User: The target is a SnoaL-like domain-containing protein from Rhodoplanes, possibly a single domain of it.

Target sequence: MVAEPNGGGGRDRGALLQVLTALEVDYWHEVDLHHGREGHGFYVPDGLFVIGDTRMEGRDAVRGFYAWREARGARTARHVVTNFRIDRAGEDEATLRCILLLYAADGEPVLPSLPAIMIADVTSDCVRQDGRWLYRSHVLTPVFMGGVAPTIPPAAEP

Starting minibinder sequence: MTLTFDDLREAAERGETLPPNARFEVIFLNPDGTVRFRFSASGETLEDLRSMAEIFRELFGDDDDDVYVVFEER

Predicted starting complex, target first:
Amino acid sequence: MVAEPNGGGGRDRGALLQVLTALEVDYWHEVDLHHGREGHGFYVPDGLFVIGDTRMEGRDAVRGFYAWREARGARTARHVVTNFRIDRAGEDEATLRCILLLYAADGEPVLPSLPAIMIADVTSDCVRQDGRWLYRSHVLTPVFMGGVAPTIPPAAEP
Amino acid sequence: MTLTFDDLREAAERGETLPPNARFEVIFLNPDGTVRFRFSASGETLEDLRSMAEIFRELFGDDDDDVYVVFEER
């Protein structure tokens, strides 16, 4: 008798994590290495992309943002994503969370090593449509912003 | 305050600046006047907004659709 693997719920969750991680990694690959030209296709038509207080409501807003970013001149960016976890999962909906480190500077590689310009918590509300996972909402919430902070910042007000 | 694309271009050419706390919204309309999409942010320069609006018009402005820039001071 050949024993079947036990892992219905656990294996389903692991397989989902792998698929959603690939969505997130593929998105940032498109952004980093292809100027984000096809990045809007990762969203549903009325999808939302948020970076702090910058909001792109609709797939076309995402397309315009990356076209504008590319038109401003040579810029190198690397979005390093890690610490993936599934927060919630349904049949055709799921929430993926990760941590994002953004390194970016004007010019072409190889560039000087600089601190990340942003470290963000990422919440990706994803839906499955026609066998493909897409972003309904993709929210980057900054935790650290770039530059070198003073060792002891001045008190604003006690 | 609401600026059309031409207003925005002229303001940028004059070297005008936004208030330091300005929040803006770029609204692109369908030919029937409904909203196609929105982009909102803060901290950009007027020239950044002009160049963004120009790109949006090139990508989506098949019928000479207007691009609105709405500024809201916080």
């Amino acid at each position: 008798m050949v024993a079947e693997p036990n892992g219905g719920g656990g294996r389903d969750r692991g397989a989902l994590l792998q698929v959603l991680t690939a969505l997130e990694v593929d998105y940032w690959h498109e952004v980093d290495l292809h100027h984000g030209r096809e990045g809007h296709g990762f969203y549903v038509p009325d999808g939302l992309f948020v970076i702090g207080d910058t909001r792109m409501e609709g797939r076309d807003a995402v397309r315009g943002f990356y076209a504008w970013r590319e038109a401003r001149g040579a810029r190198t960016a690397r979005h390093v994503v890690t610490n993936f976890r599934i927060d919630r999962a349904g049949e055709d909906e799921a929430t993926l969370r990760c941590i994002l480190l953004l390194y970016a500077a004007d010019g072409e590689p190889v560039l000087p090593s600089l601190p990340a310009i942003m470290i963000a918590d990422v919440t990706s509300d994803c839906v499955r449509q026609d066998g493909r996972w897409l972003y309904r909402s993709h929210v980057l919430t900054p935790v650290f912003m770039g530059g070198v902070a003073p060792t002891i910042p001045p008190a604003a007000e006690p | 305050m609401t600026l059309t694309f031409d207003d925005l271009r002229e303001a940028a050419e004059r070297g005008e600046t936004l208030p330091p706390n300005a929040r803006f919204e770029v609204i692109f309309l369908n030919p029937d006047g409904t909203v196609r999409f929105r982009f909102s942010a803060s901290g950009e320069t007027l020239e950044d907004l002009r160049s963004m609006a120009e790109i949006f018009r090139e990508l989506f402005g098949d019928d000479d659709d207007d691009v609105y820039v709405v500024f809201e001071e916080r």

Expert: Every structure and outcome here is a computed prediction, with no measured affinity behind it.

User: How does S40T alter the way the binder recognises the target?

Expert: Predicted recognition worsens. In the binder's third strand, S40 forms a backbone hydrogen bond with target R55, and threonine keeps it. Binder R38 gains a salt bridge to target E57, but binder A41 loses contact with target T54. The extra methyl group may shift how the strands meet. The starting sequence remains the working design.

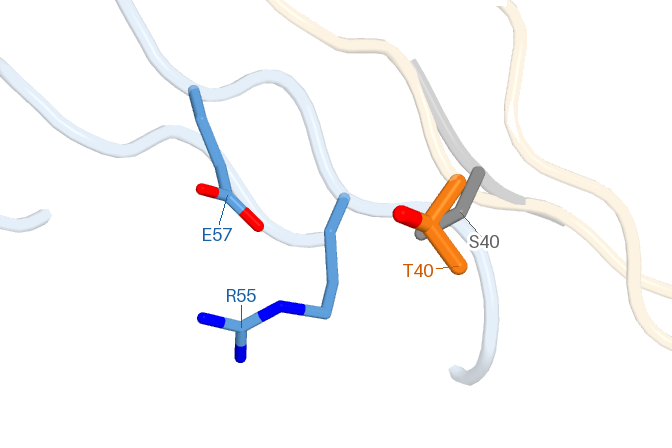
S40T near target R55 and E57, with the old side chain gray, the new one orange and target residues blue. The close-ups each come from a single predicted structure, whose polar contacts are dashed; the description keeps to bonds found in a majority of the models.

User: Explain what F39Y does to binding.

Expert: It enhances predicted binding, and this variant becomes the working design. F39, also in the third strand, lies against target T54, M56 and F65, and tyrosine touches the same residues. An aromatic ring suits this largely nonpolar patch, but the contacts do not show why the added hydroxyl helps.

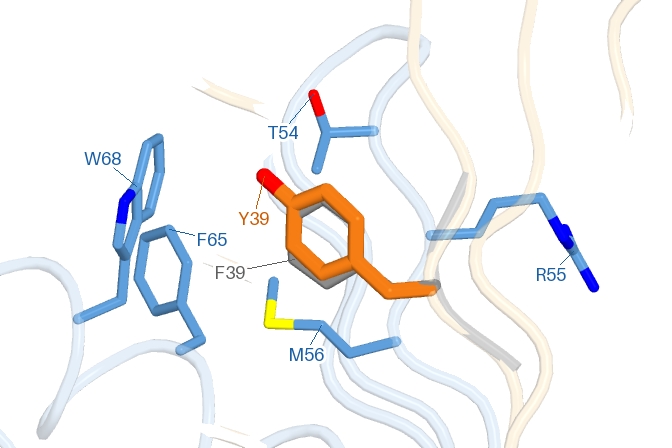
F39Y with target T54, R55, M56, F65 and W68.

User: Does binding survive A41L intact?

Expert: No, it weakens sharply in the prediction, and the edit is dropped. A41 rests its small methyl group against target T54. With leucine, the binder cannot be placed reliably on the target, so there are no new contacts to interpret. A bulky, branched side chain may not fit where the strands meet.

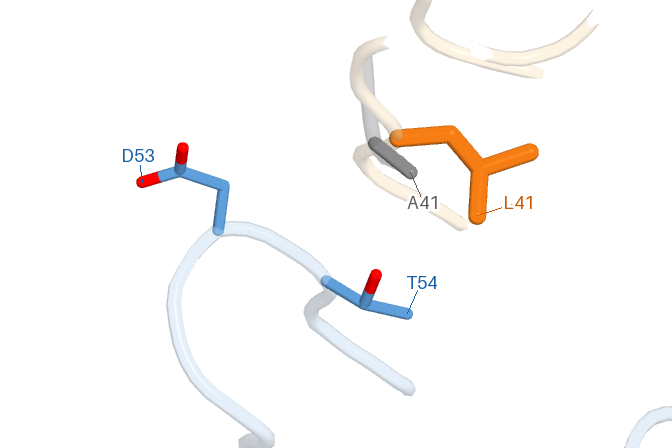
A41L with target D53 and T54.

User: Tell me whether A41Q leaves binding better or worse than in the working design.

Expert: Worse, as modelled. Glutamine still touches target T54, as alanine does, but binder R23 loses its salt bridge to target D53. The longer side chain may disturb this end of the interface, so alanine stays.

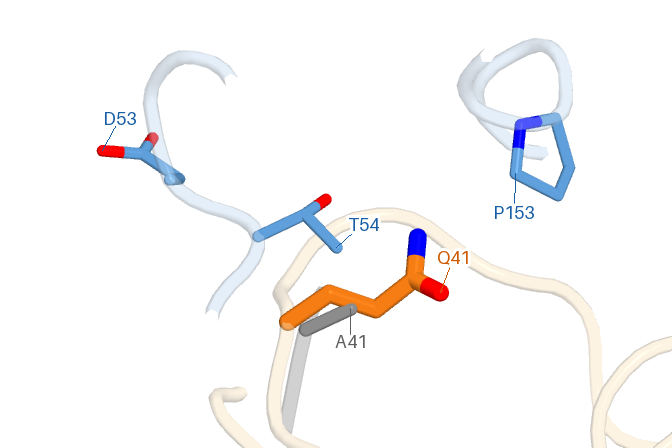
A41Q with target D53, T54 and P153.

User: Could A41R give the binder a tighter hold on the target?

Expert: No, a looser hold is predicted, and A41 stays. Arginine keeps the contact with target T54 but gains no salt bridge. All the larger replacements fare worse than alanine, which suggests limited room. Glutamine and arginine may cost less than leucine because their flexible chains can bend away.

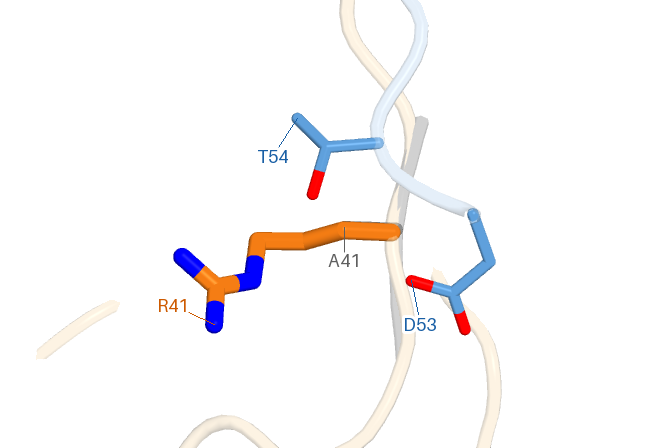
A41R with target D53 and T54.

User: How does R23M change recognition of the target?

Expert: Recognition is predicted to worsen, so R23 is kept. From the binder's second strand, arginine forms a salt bridge with D53 in a target loop and hydrogen-bonds to its backbone. Uncharged methionine does neither and only grazes D53, which probably explains the loss. Binder E25 also ends up near target E57, bringing negative charges together.

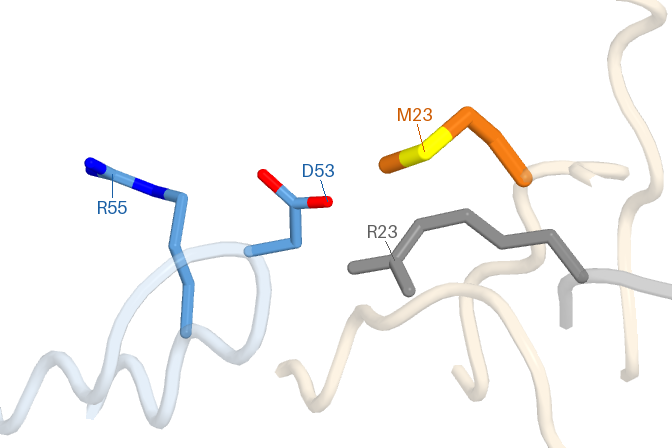
R23M with target D53 and R55.

User: Explain what S51G does to binding.

Expert: It leaves predicted binding about unchanged, and the working design keeps serine. S51, in the binder's second helix, hydrogen-bonds to target W68, whereas glycine hardly reaches it. Binder E44 now leans on W68, and binder E25 comes near the like-charged target E57. Either the hydrogen bond is worth little or the new contact with W68 makes up for it.

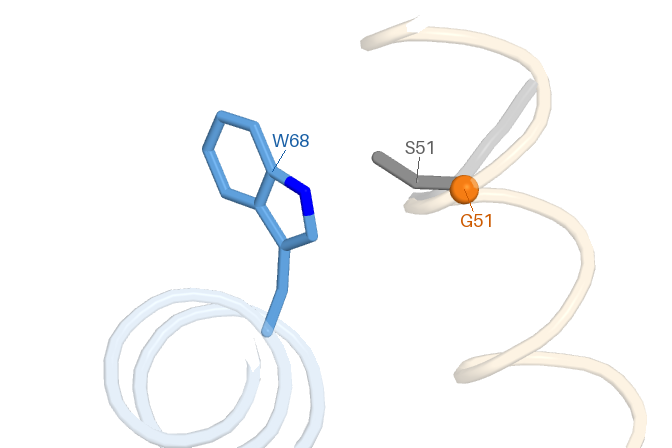
S51G with target W68.

User: Does binding survive M52L intact?

Expert: Yes, and it is predicted to improve, so M52L joins F39Y in the working design. Both methionine and leucine sit against target W68 from the second helix, and binder I55 now also touches target G64. Leucine is just as suited to a tryptophan ring but less flexible, and may seat the binder's helix more snugly against the target's.

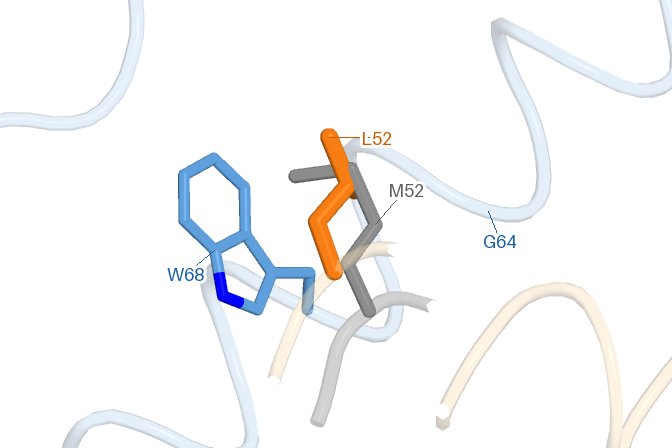
M52L with target G64 and W68.

User: Tell me whether L59Q makes binding better or worse than in the working design.

Expert: Far worse, according to the prediction, and leucine stays. L59, further along the second helix, rests against target R63, whose side chain has a nonpolar stretch below its charged tip. Glutamine only brushes target R63, G64 and A67. A polar amide is probably a poor substitute for that close hydrophobic contact.

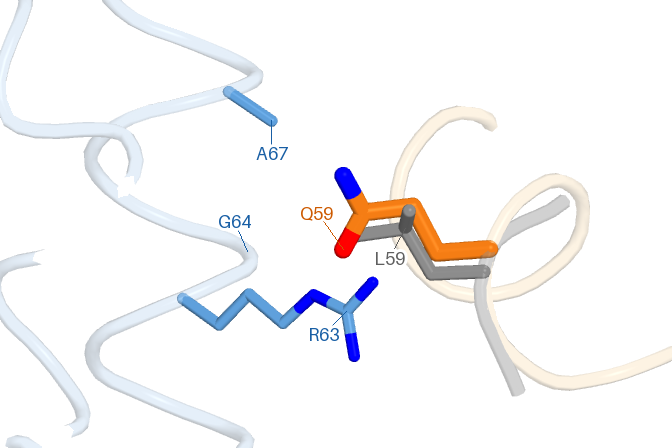
L59Q with target R63, G64 and A67.

User: Could L59F tighten the binder's hold?

Expert: No, the modelled hold is much looser, and the edit is set aside. Phenylalanine keeps leucine's contact with target R63 and also reaches target A67, so lost contacts do not explain the result. With both glutamine and phenylalanine faring badly, the position seems to need leucine's shape as well as its hydrophobicity.

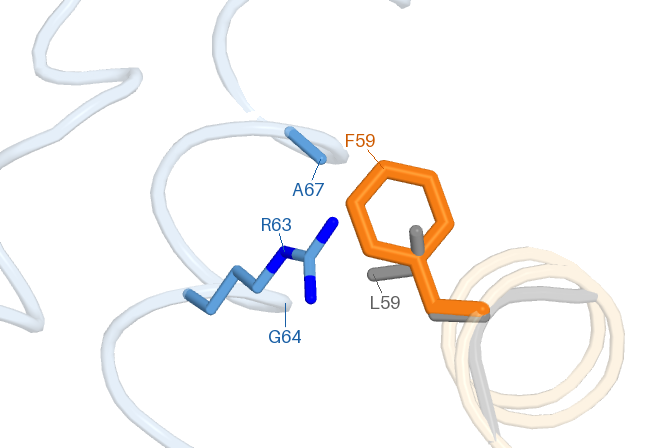
L59F with target R63, G64 and A67.

User: How does S40T alter recognition now that the working design carries F39Y/M52L?

Expert: Predicted recognition is essentially unchanged, and S40 stays. The backbone hydrogen bond to target R55 persists, and this time binder A41 keeps touching target T54. That may be why the earlier penalty disappears. Threonine offers no advantage in either setting, consistent with a contact made through the main chain.

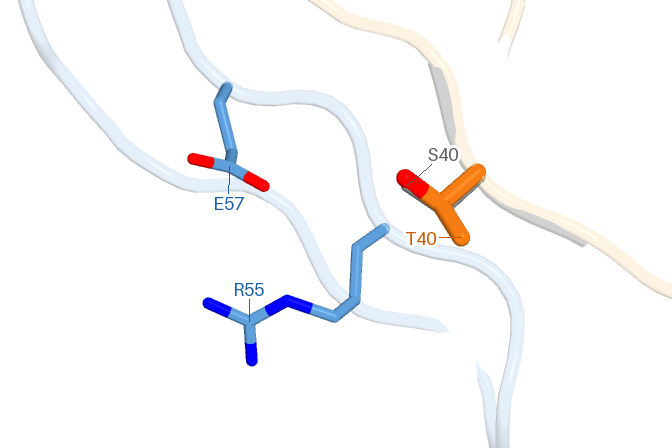
S40T with target R55 and E57.

User: Explain what A41L does to binding in this working design.

Expert: It severely impairs predicted binding, so alanine is retained. In place of an interface with A41 against target T54, there is again no trustworthy arrangement of the complex. Having leucine at binder position 52 does not appear to relieve the suspected crowding.

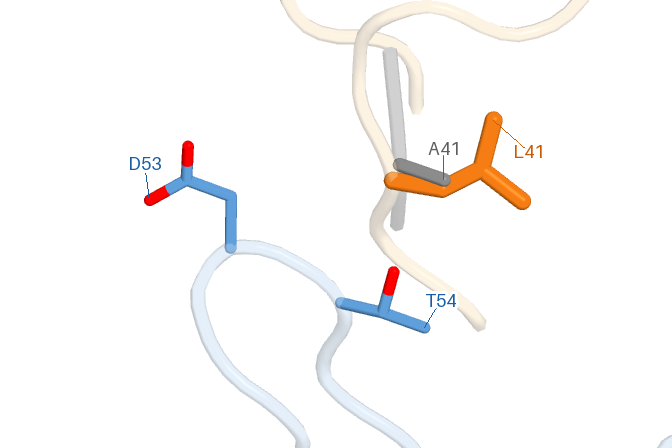
A41L with target D53 and T54.

User: Does binding survive the binder edit A53V intact?

Expert: Yes, and the prediction improves, making F39Y/M52L/A53V the working design. This position is in the second helix, and neither alanine nor valine touches the target consistently, so interface contacts do not explain the gain. Valine might steady the helix through packing within the binder, but that is conjecture.

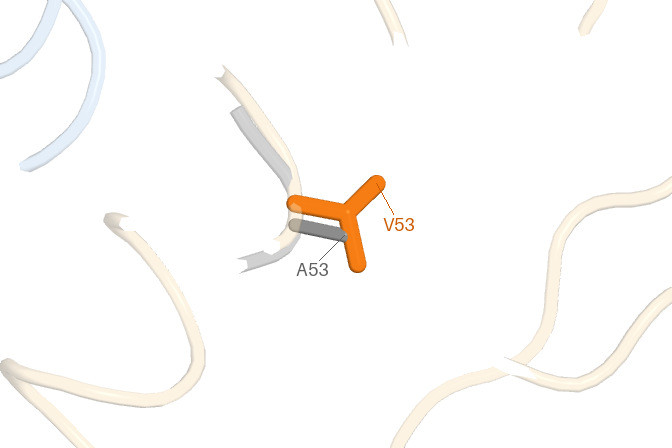
A53V, with no target residue close enough to be drawn.

User: Tell me whether L59F leaves binding better or worse now that V53 is present.

Expert: Far worse in the model, so L59 remains. As before, the ring touches target A67 as well as leucine's partner R63, and now binder F56 also meets target A61. The added contacts do not rescue the variant, which supports the idea that the ring fits poorly between the helices.

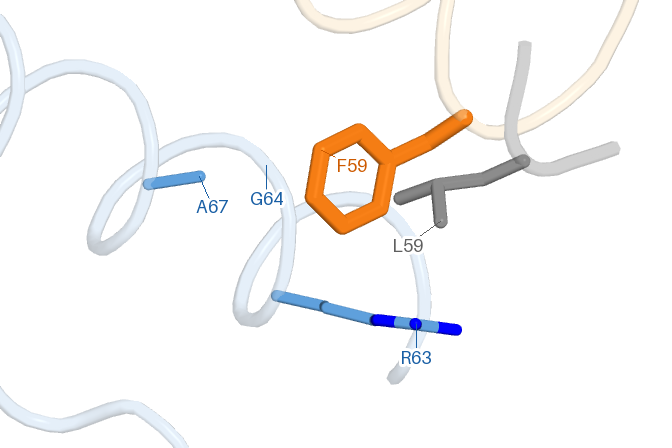
L59F with target R63, G64 and A67.

User: Could F37L give the binder a tighter hold?

Expert: No, the hold is expected to loosen, and F37 is kept. In the third strand, both side chains lie against target D60 and A61. With leucine, binder R38 gains a salt bridge to target E57, and binder E25 is no longer near that like charge. Binder F60 also gains contact with target G64, while binder I55 loses it. The charge changes look favorable, so the loss may come from leucine filling this spot less well than a broad ring.

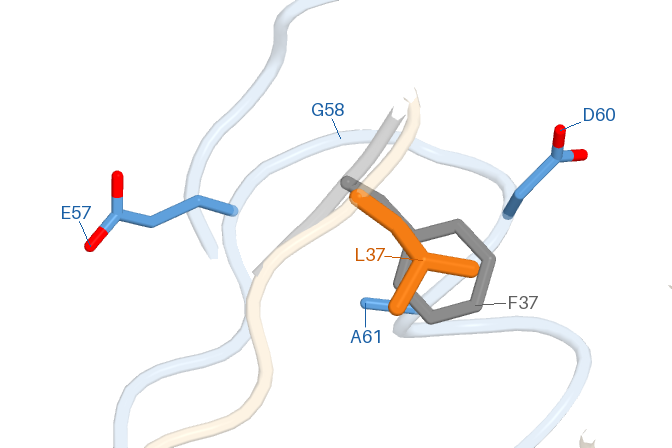
F37L with target E57, G58, D60 and A61.

User: How does L52Y alter the way the binder recognises the target?

Expert: Predicted recognition worsens greatly, and leucine stays. Tyrosine keeps the contact with target W68, reaches target F65 and hydrogen-bonds to the backbone of target A61. However, binder Y39 loses its contact with F65, and binder I55 loses its contact with target G64. The large ring seems to displace its neighbors from a space that accommodates methionine or leucine.

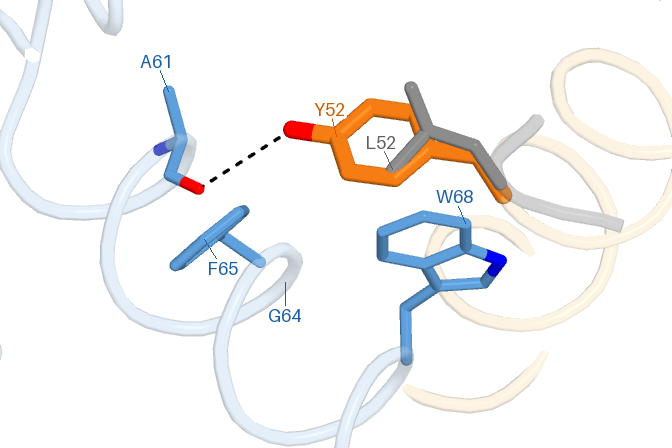
L52Y with target A61, G64, F65 and W68, the old binder laid onto the new pose.

User: Which design comes out best, and what does this target want from a binder?

Expert: The best is F39Y/M52L/A53V, which has a confidently modelled interface and is predicted to bind far better than the starting design.

Final sequence: MTLTFDDLREAAERGETLPPNARFEVIFLNPDGTVRFRYSASGETLEDLRSLVEIFRELFGDDDDDVYVVFEER

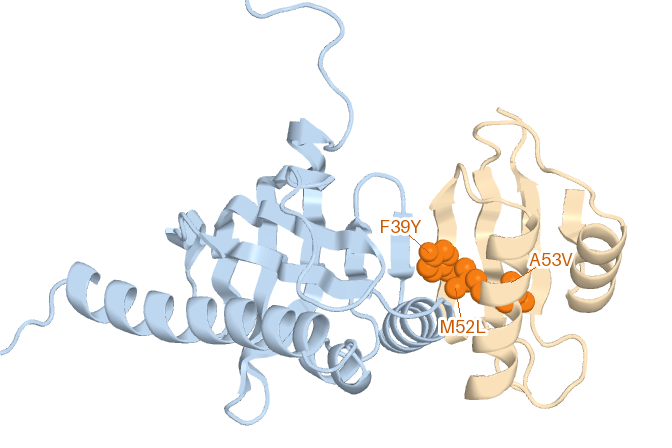
The whole final complex, with the target pale blue, the binder pale orange and the side chains that differ from the start as orange spheres.

The predictions favor a binder that pairs a strand with the target's strand and lays a helix along the target's helix. On the strand, binder R38 and S40 make backbone hydrogen bonds to target E57 and R55. Aromatic side chains are preferred at binder position 37, against target D60 and A61, and tyrosine beats phenylalanine at 39, against target T54, M56 and F65. Binder position 41 does best with a small alanine beside target T54.

Positive charges meet the target's acidic residues, with binder R23 pairing with target D53 and binder R36 with target D60. Binder D48 pairs with target R72, and binder S42 hydrogen-bonds to target D53, although of these polar contacts only that of R23 is tested directly.

On the helix, the predictions favor medium-sized aliphatic side chains: binder L52 against target W68 and binder L59 against target R63. The unedited binder residues I55, F56 and F60 complete the nonpolar face. Valine is preferred over alanine at binder position 53 despite making no consistent contact, while the hydrogen bond from binder S51 looks dispensable.

In the binder, the predictions argue against enlarging A41, removing the charge of R23, trading F37 for leucine, putting glutamine at 59, or placing an aromatic ring at 52 or 59, even when that ring reaches more of the target.